Q: The target is the uncharacterized FAD-binding protein C1783.01 from Schizosaccharomyces pombe: YGIFAAPILDVRVLTNPGAVKRTYNLCLDISKYPLLEGKDWKIGGSFGIMPPNSDAEVLHLAHLLKIPQHELYVTKVLRTNGGRWPTIWGEDKPRCLYTSLYHIFKWCSDFISKPPTKSLIRLLAEHTLNPVEKSVLLALSDFRQDESYCRICTQSCVTLPDILEAFPSCHPPVDHLISALPQLMPRWYSISNDPSLANKRLEMAFTVQEYHSPNGQSRTGICTGFLEDLALAFLKARHDGSLANKKFTVPMFRGVQQNPFAK

The starting binder is an antibody Fv, numbered sequentially along each chain: VH: EVQLVQSGAEVKKPGESLRISCKGSGYTFTEYYMHWVRQAPGQGLEWMGGISPNSGGTGYNQKFKGRVTISADKSISTAYLQWSSLKASDTAMYYCARSYDMGYEQSWFDPWGQGTLVTVSS VL: AIQLTQSPSSLSASVGDRVTITCSATQSLSYMHWYLQKPGQSPQLLIYLGSDRASGVPDRFSGSGSGTDFTLKISRVEAEDVGVYYCMQSLQYPWTFGQGTKVEIK

Predicted complex (target, then binder):
């Protein structure tokens, strides 16, 4: 089944003064969620959220890859290779997809939440012109030892954009890159209320996951960062009196779905 | 007409206890955080700490931790700042301020109370 | 803790002058909040979220900036603008203020 765009009805800041971590409560309108008879929401049950990458991160990646901004949105035909490029949406059969690089980077590719795999780094090394830069990437991708990879990529929370910035002579083909990137996966949350059919509201709490980039900048997890951005925008719109003119939705699905794109 | 009304000026001796108050009106008291801000004579503003009136959760600037206690009584929409043993260095103007907590970086004080002057001298 | 440094510490202006106050942070911020404390009064919110004016604040007041450097401007200062101006950050506890900029009108 598809992903449901659940409207945000309310946001509460749960963070106590002086707290190190930020916590919020979201109230979602699930009144229009398609329910099957006898399959209702339960307190303590789970649901999935399908977090997109931020537009800022997508545009930044496109810049590093030297993709002109207008070409990012051009509709392209992509062939999935059943089971090889783990079909972007969990499909196991080859087909043609009509989509854009923007949509792929926004909704389908995980280039932020995890360090690049060694195989992705090897692809980058193969398309790096500067011999010094290439030798560093080859050392990071060396399957015979993990010391450099663990210290630099895993422990320092390095992302694909970080590598592209650090290695300016690296120009991978975009089609190869998309095939090598992992798929964005849903994040799972507990329902904190008892949503009856008459109530049709789902409440959840989340804590923002933070980490630091190699240059010391604070970063957030994809899903909790996405949710915080929505929460902040909702709160600002409510404060400004502009809430009626704006739509705030969370792409979600009930916890019985294994992969929302399998349909 | 959101208002924060503080208790009156206090003159105390070192070692004495004191509790000052801040009563909020014109809004739902439990939906916003309340903070205390200190201004020593001729000096700038210092955040002392705050409270969530709904949960009772508190946080303190390390400089004042253990020196003061922040509390609230939501049934009467009132927050408190309390010392068990005052020092002369506690002489200052003390403001309560409601935070417009809209999350990360989106928090500011509006409104402020009128201030409570606390003078601690022999 | 994030430290905020205002410049200048004090200034004297004539009615109609343009006044500029800066606030420098020890860490990068997205937003700065600004308060005015008129003589004998409590602080009052002037600018929030970097550039938004609080209710009742005249449009001669403007805020701008990002990163570590933020600016409050008064395009045409008036006699009622006397007082001490404070910047504040709410990125990280403890929340902190700048040391203040005293504005006097000749």
């Amino acid at each position: 089944y598809g992903i449901f765009a659940a409207p945000i009805l309310d946001v509460r800041v749960l963070t106590n003064p002086g707290a190190v971590k930020r916590t919020y409560n979201l109230c979602l309108d699930i009144s229009k969620y398609p329910l099957l008879e006898g399959k209702d929401w339960k307190i303590g049950g789970s649901f999935g959220i399908m977090p997109p990458n931020s537009d800022a991160e997508v545009l930044h990646l496109a810049h590093l890859l030297k993709i002109p901004q207008h070409e990012l949105y051009v509709t392209k035909v992509l062939r999935t290779n059943g089971g090889r490029w783990p079909t972007i949406w969990g499909e196991d059969k080859p087909r043609c997809l009509y989509t854009s690089l923007y949509h792929i980077f926004k909704w389908c590719s995980d280039f932020i939440s995890k360090p690049p795999t060694k195989s992705l780094i090897r692809l980058l090394a193969e398309h790096t012109l500067n011999p010094v830069e290439k030798s560093v990437l080859l050392a990071l991708s060396d399957f015979r030892q993990d010391e450099s990879y663990c210290r630099i990529c895993t422990q320092s929370c390095v992302t694909l954009p970080d590598i592209l910035e650090a290695f300016p002579s690296c120009h991978p083909p975009v089609d190869h890159l998309i095939s090598a990137l992992p798929q964005l996966m849903p994040r799972w949350y507990s329902i904190s209320n008892d949503p009856s059919l008459a109530n049709k509201r789902l409440e959840m709490a989340f804590t923002v996951q933070e980490y630091h980039s190699p240059n010391g900048q604070s970063r957030t997890g994809i899903c909790t960062g996405f949710l915080e951005d929505l929460a902040l925008a909702f709160l600002k719109a409510r404060h400004d009196g502009s809430l009626a003119n704006k739509k705030f939705t969370v792409p979600m699905f009930r916890g019985v779905q294994q992969n929302p794109f399998a349909k | 007409e959101v208002q924060l009304v503080q208790s009156g000026a206090e003159v105390k001796k070192p070692g004495e206890s004191l509790r000052i108050s801040c009563k909020g009106s014109g809004y739902t008291f439990t939906e916003y955080y309340m903070h205390w801000v200190r201004q020593a004579p001729g000096q700038g503003l210092e955040w002392m700490g705050g409270i969530s009136p709904n949960s009772g959760g508190t946080g303190y600037n390390q400089k004042f931790k253990g020196r003061v206690t922040i509390s609230a009584d939501k049934s009467i929409s009132t927050a408190y700042l309390q010392w068990s043993s005052l020092k002369a260095s506690d002489t200052a103007m003390y403001y309560c301020a409601r935070s417009y907590d809209m999350g990360y970086e989106q928090s500011w004080f509006d409104p402020w109370g009128q201030g409570t002057l606390v003078t601690v001298s022999s | 803790a994030i430290q905020l440094t205002q410049s200048p510490s004090s200034l004297s202006a004539s009615v109609g002058d343009r006044v500029t106050i800066t606030c420098s942070a020890t860490q990068s911020l997205s937003y700065m909040h600004w308060y005015l404390q008129k003589p004998g009064q409590s602080p009052q919110l002037l600018i929030y979220l970097g550039s938004d004016r609080a209710s009742g604040v005249p449009d001669r007041f403007s805020g701008s900036g990002s990163g570590t450097d933020f600016t409050l401007k008064i395009s045409r200062v008036e006699a009622e603008d006397v007082g001490v101006y404070y910047c504040m950050q709410s990125l990280q506890y403890p929340w902190t203020f700048g040391q203040g900029t005293k504005v006097e009108i000749k």

What is the site like?

A: It includes target V13, the T15 to A19 loop, R22, Y24, E210 and S218, plus a helical surface bearing E228, L232, L235, K236 and H239. All structures and binding effects here are predictions, not experimental findings. The starting binder cannot be placed reliably on the target.

Q: How does predicted affinity change with heavy Y100W/M102L?

A: It probably falls, so the start remains the working design. Neither version of CDR-H3 gives a dependable pose, leaving no contacts to explain the difference.

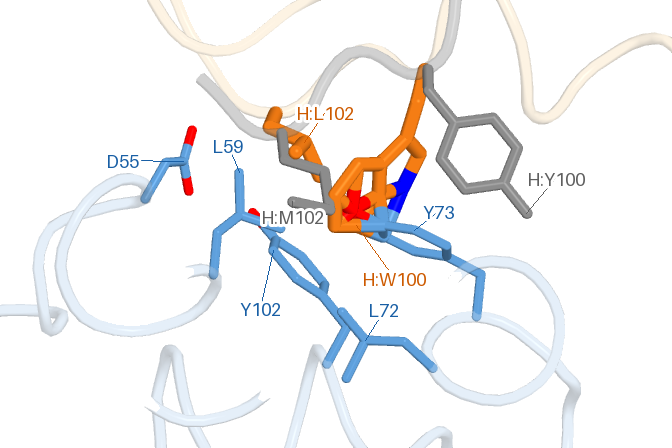
Heavy Y100W/M102L near target L59, L72 and Y73, with the old binder overlaid on the new pose, old side chains gray, new ones orange and target residues blue. The close-ups each come from a single predicted structure, whose polar contacts are dashed; the text counts only contacts that most of the models share.

Q: What is the verdict on heavy D101Y/M102L?

A: Favourable; predicted binding goes up, and both edits stay. A pose emerges in which heavy Y101 rests against target V13 and Y24, hydrogen bonding to the latter, while heavy L102 meets target L235 and K236. Both plausibly cover nonpolar surface, though neither earns the credit alone.

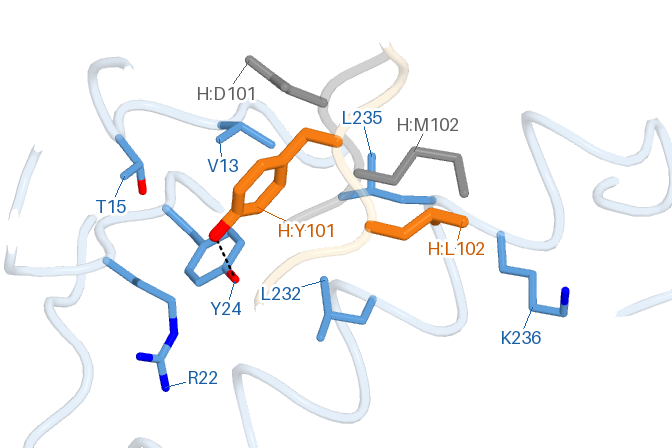
Heavy D101Y/M102L with target V13, Y24, L235 and K236.

Q: Is heavy E31S with light Y93K worse than the working design?

A: Yes, it is predicted to be far worse, with no reliable pose, and is dropped. Heavy E31 in CDR-H1 forms a salt bridge with target R238, and light Y93 in CDR-L3 lies against target P17 and G18. Losing either the charge or the ring could be responsible.

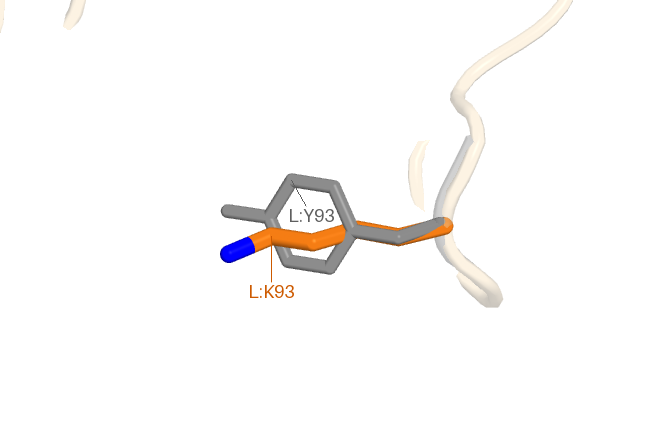
Light Y93K, with the old binder overlaid on the new pose.

Q: Up, down or flat for heavy N54Y/Y101D?

A: Up, in the prediction, and both are kept. Heavy 54 in CDR-H2 still only grazes target R12, while heavy 101 gives up target Y24 and just brushes V13. The pose shifts: heavy Y33 gains a hydrogen bond to the target V13 backbone and contact with T15, and heavy L102 reaches target H239. These gains may outweigh the lost links from heavy E31 to target R238 and heavy S55 to target N16.

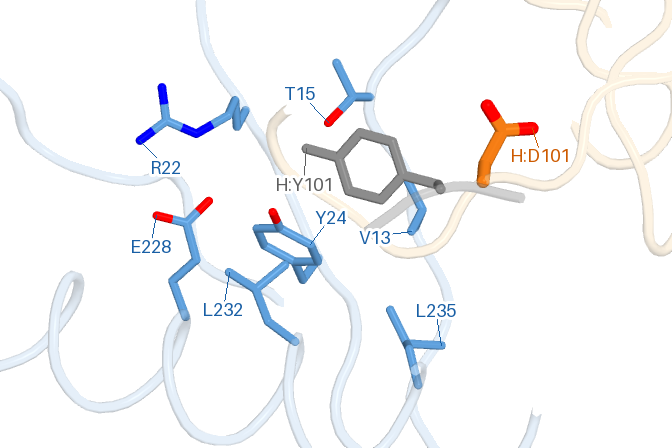
Heavy Y101D with target V13, T15 and Y24.

Q: Does heavy Y54W/G57D/L102M give better affinity?

A: No, predicted affinity is far poorer and the placement uncertain, so the edits are discarded. Heavy G57 sits beside target N16 and P17, where aspartate may not fit, but replacing heavy L102 against the target helix or enlarging heavy 54 could also matter.

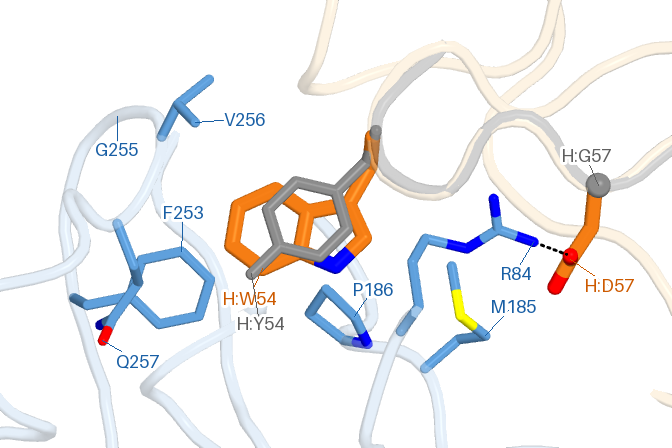
Heavy Y54W/G57D near target R84, M185 and F253, with the old binder overlaid on the new pose.

Q: Might heavy Y54N/G59N bind more poorly?

A: Yes, far poorer binding is expected, without a settled pose, and neither edit stays. Heavy G59 in CDR-H2 makes a backbone-to-backbone hydrogen bond with target P17. Since heavy N54 is compatible with an earlier pose, the likelier problem is a side chain crowding that close approach.

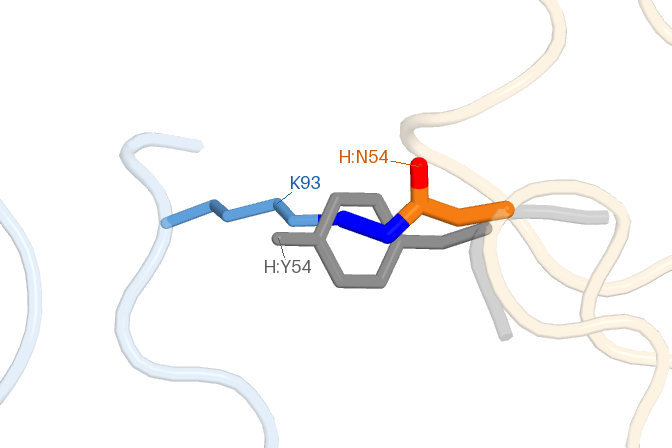
Heavy Y54N near target K93, with the old binder overlaid on the new pose.

Q: What happens to affinity with heavy Y54N/D101L?

A: Predicted affinity falls steeply, and the working design stands. The old residues only skim target R12 and V13, so their contacts do little to explain why the pose becomes unreliable.

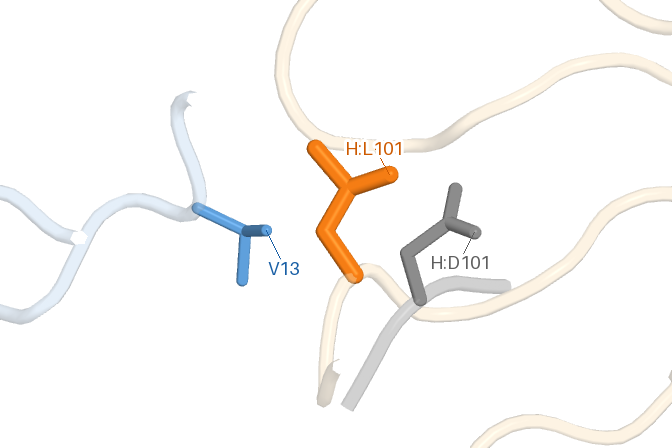
Heavy D101L with target V13.

Q: How would you judge heavy G57Y/G59V/D101I/G103L/Q106F?

A: Unfavourable; predicted binding goes far down, no clear pose remains, and the set is rejected. Heavy G57 and G59 border target P17, and heavy G103 lies near target V13, Y24, L232 and L235. Bulky replacements may lack room, although no single edit can be blamed.

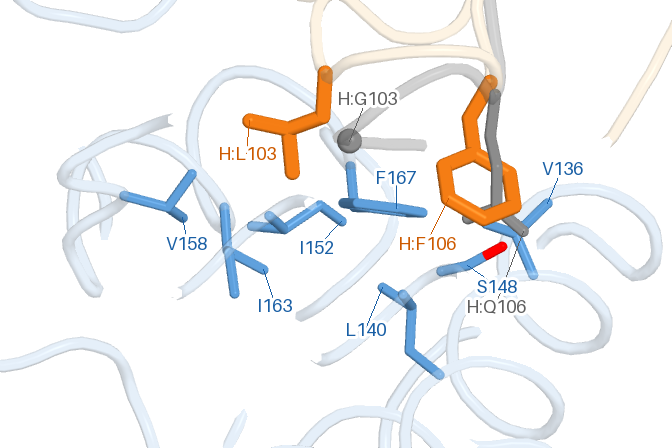
Heavy G103L/Q106F near target L140, I152 and F167, with the old binder overlaid on the new pose.

Q: Is heavy Y54N/Y100H with light S90H/L91Y/Q92R a weaker binder?

A: No, it is predicted to be slightly better and becomes the working design. Light R92 adds a salt bridge to target E210, though it approaches the like-charged target R22. Heavy 100 loses its contact with target H239, and the other edited residues make no lasting contact. Elsewhere, heavy H35 meets target P17, and heavy Q106 settles against target L232 and hydrogen bonds to its backbone. These trade-offs may explain the small gain.

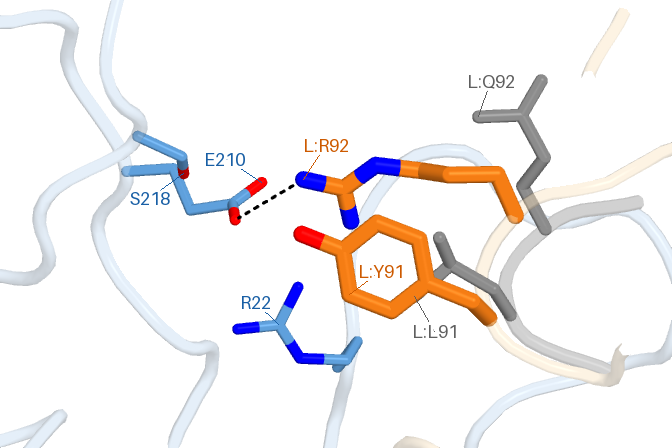
Light L91Y/Q92R with target R22, E210 and S218.

Q: Which way does binding move with heavy L102M/S107N and light H90S?

A: Down, as modelled, so this step is not kept. Heavy M102 retains target L235 and H239 and adds K236, while the other two positions stay out of contact. Heavy H35 loses target P17, and heavy S55 regains its hydrogen bond to target N16. Branched leucine may suit the helix better than flexible methionine, but the contacts do not settle it.

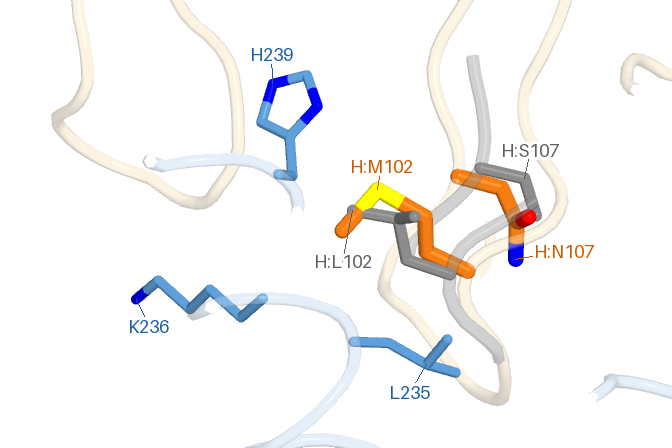
Heavy L102M/S107N with target L235, K236 and H239.

Q: Does heavy I51L/G59Q/D101P/W108Q improve affinity?

A: No, computed affinity is far poorer, and the edits are set aside. The binder adopts a different pose, with all four positions out of steady contact. The losses include the heavy G59 backbone bond to target P17 and the heavy W108 ring against target H239, both plausible anchors.

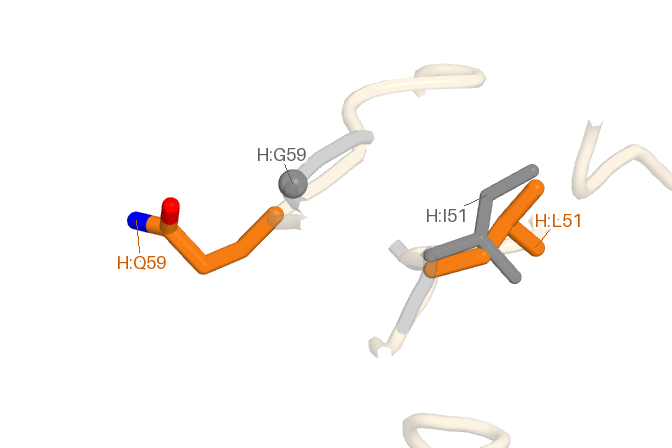
Heavy I51L/G59Q, with the old binder overlaid on the new pose.

Q: Would you expect poorer binding from heavy M34I with light D52N/H90S?

A: Yes, much poorer binding is expected, with no trustworthy pose, so nothing changes. Of these positions, only light D52 in CDR-L2 engages the target, forming a salt bridge with K236 despite the nearby target D240. Removing that charge is the likeliest cause, though it is not isolated.

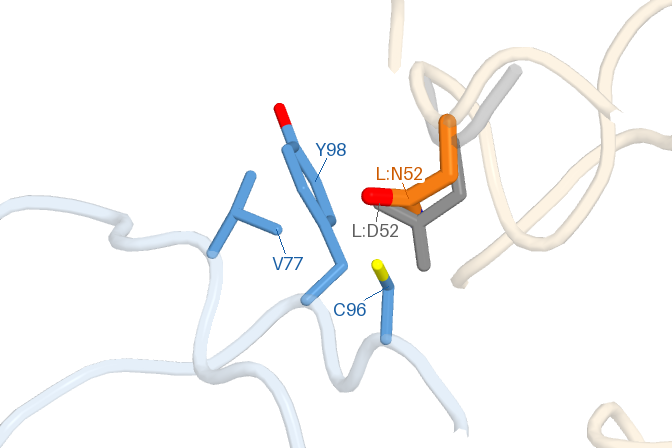
Light D52N near target V77, C96 and Y98, with the old binder overlaid on the new pose.

Q: How does affinity respond to heavy Y104R/S107N with light Q27R/H90S/R92Q?

A: Predicted affinity rises, and all five carry forward. Heavy R104 keeps the tyrosine's packing against target R22, E228 and L232 and its backbone hydrogen bond to target Y24. It adds a salt bridge to target E228, which may outweigh repulsion from target R22. Light Q92 gives up both the bridge to target E210 and its own charge conflict with target R22. Light R27 only brushes target S218, and heavy H35 leaves target P17.

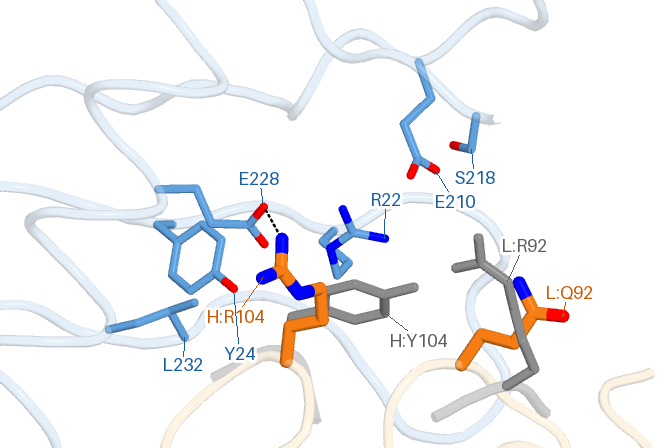
Heavy Y104R and light R92Q with target R22, Y24, E210, E228 and L232.

Q: What verdict does heavy Q62Y/D101N with light S90T get?

A: Mildly favourable; predicted binding edges up, and the edits are kept. Heavy N101 still lies against target V13 and now hydrogen bonds to its backbone, plausibly because an amide can donate a hydrogen bond where aspartate cannot. Heavy 62, in the framework, and light 90 make no steady contact, but light Y91 gains a hydrogen bond to target E210.

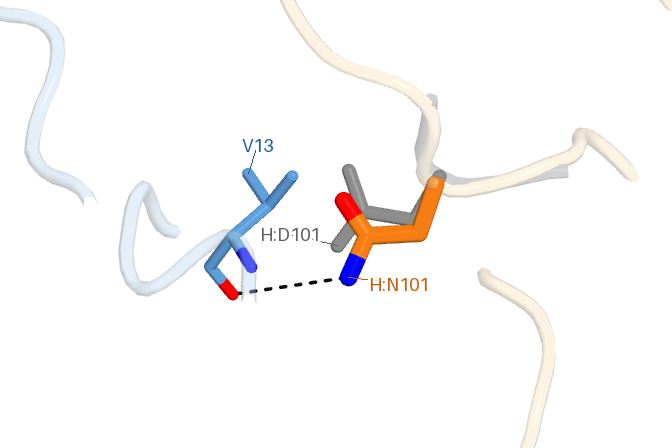
Heavy D101N with target V13.

Q: Is light S30K/T90S worse than the working design?

A: No, it is predicted to be about equivalent, and the working design stays. Neither position engages the target before or after. The bond from light Y91 to target E210 disappears, suggesting that it contributes little.

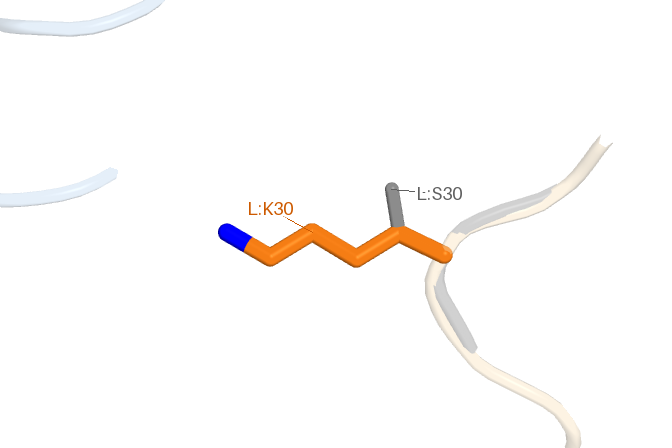
Light S30K in close-up.

Q: Which design is best overall?

A: The one carrying heavy Q62Y/Y100H/D101N/M102L/Y104R/S107N and light Q27R/S90T/L91Y, predicted to bind far better than the start and with a confidently modelled interface: VH: EVQLVQSGAEVKKPGESLRISCKGSGYTFTEYYMHWVRQAPGQGLEWMGGISPNSGGTGYNYKFKGRVTISADKSISTAYLQWSSLKASDTAMYYCARSHNLGREQNWFDPWGQGTLVTVSS VL: AIQLTQSPSSLSASVGDRVTITCSATRSLSYMHWYLQKPGQSPQLLIYLGSDRASGVPDRFSGSGSGTDFTLKISRVEAEDVGVYYCMQTYQYPWTFGQGTKVEIK

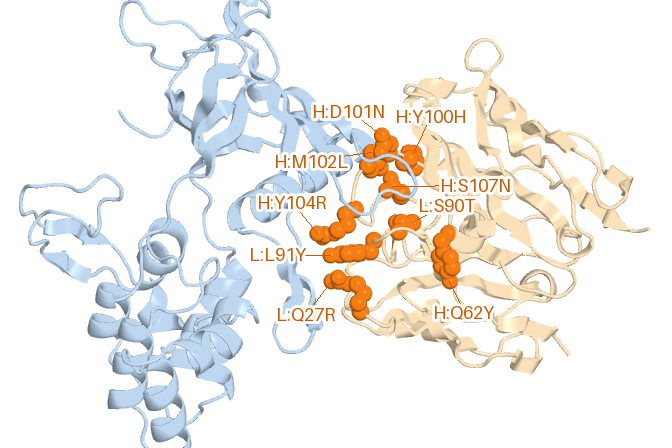
The whole final complex, with the target pale blue, the binder pale orange and side chains that differ from the start as orange spheres.

Q: What does this target want from a binder?

A: On the helical surface, the predictions favour nonpolar packing supported by polar bonds. Leucine at heavy 102 covers target L235 and H239, and the rings of heavy H100 and W108 also meet that histidine. Heavy Q106 bonds to the target L232 backbone, and light L49 rests on target K236. At heavy 104, a long, positive side chain can both pack and pair with target E228.

Along target V13 to G18, they favour backbone recognition: an amide at heavy 101 for V13, tyrosine at heavy 33 for T15 and glycine at heavy 59 for P17. The ring of light Y93 covers target P17 and G18.

They argue against enlarging heavy G57, G59 or G103, putting methionine at heavy 102, or putting leucine, isoleucine or proline at heavy 101. Replacing heavy W108, light D52 or light Y93 also looks risky. Each of these warnings comes from combined edits, so the blame on any one residue remains an inference.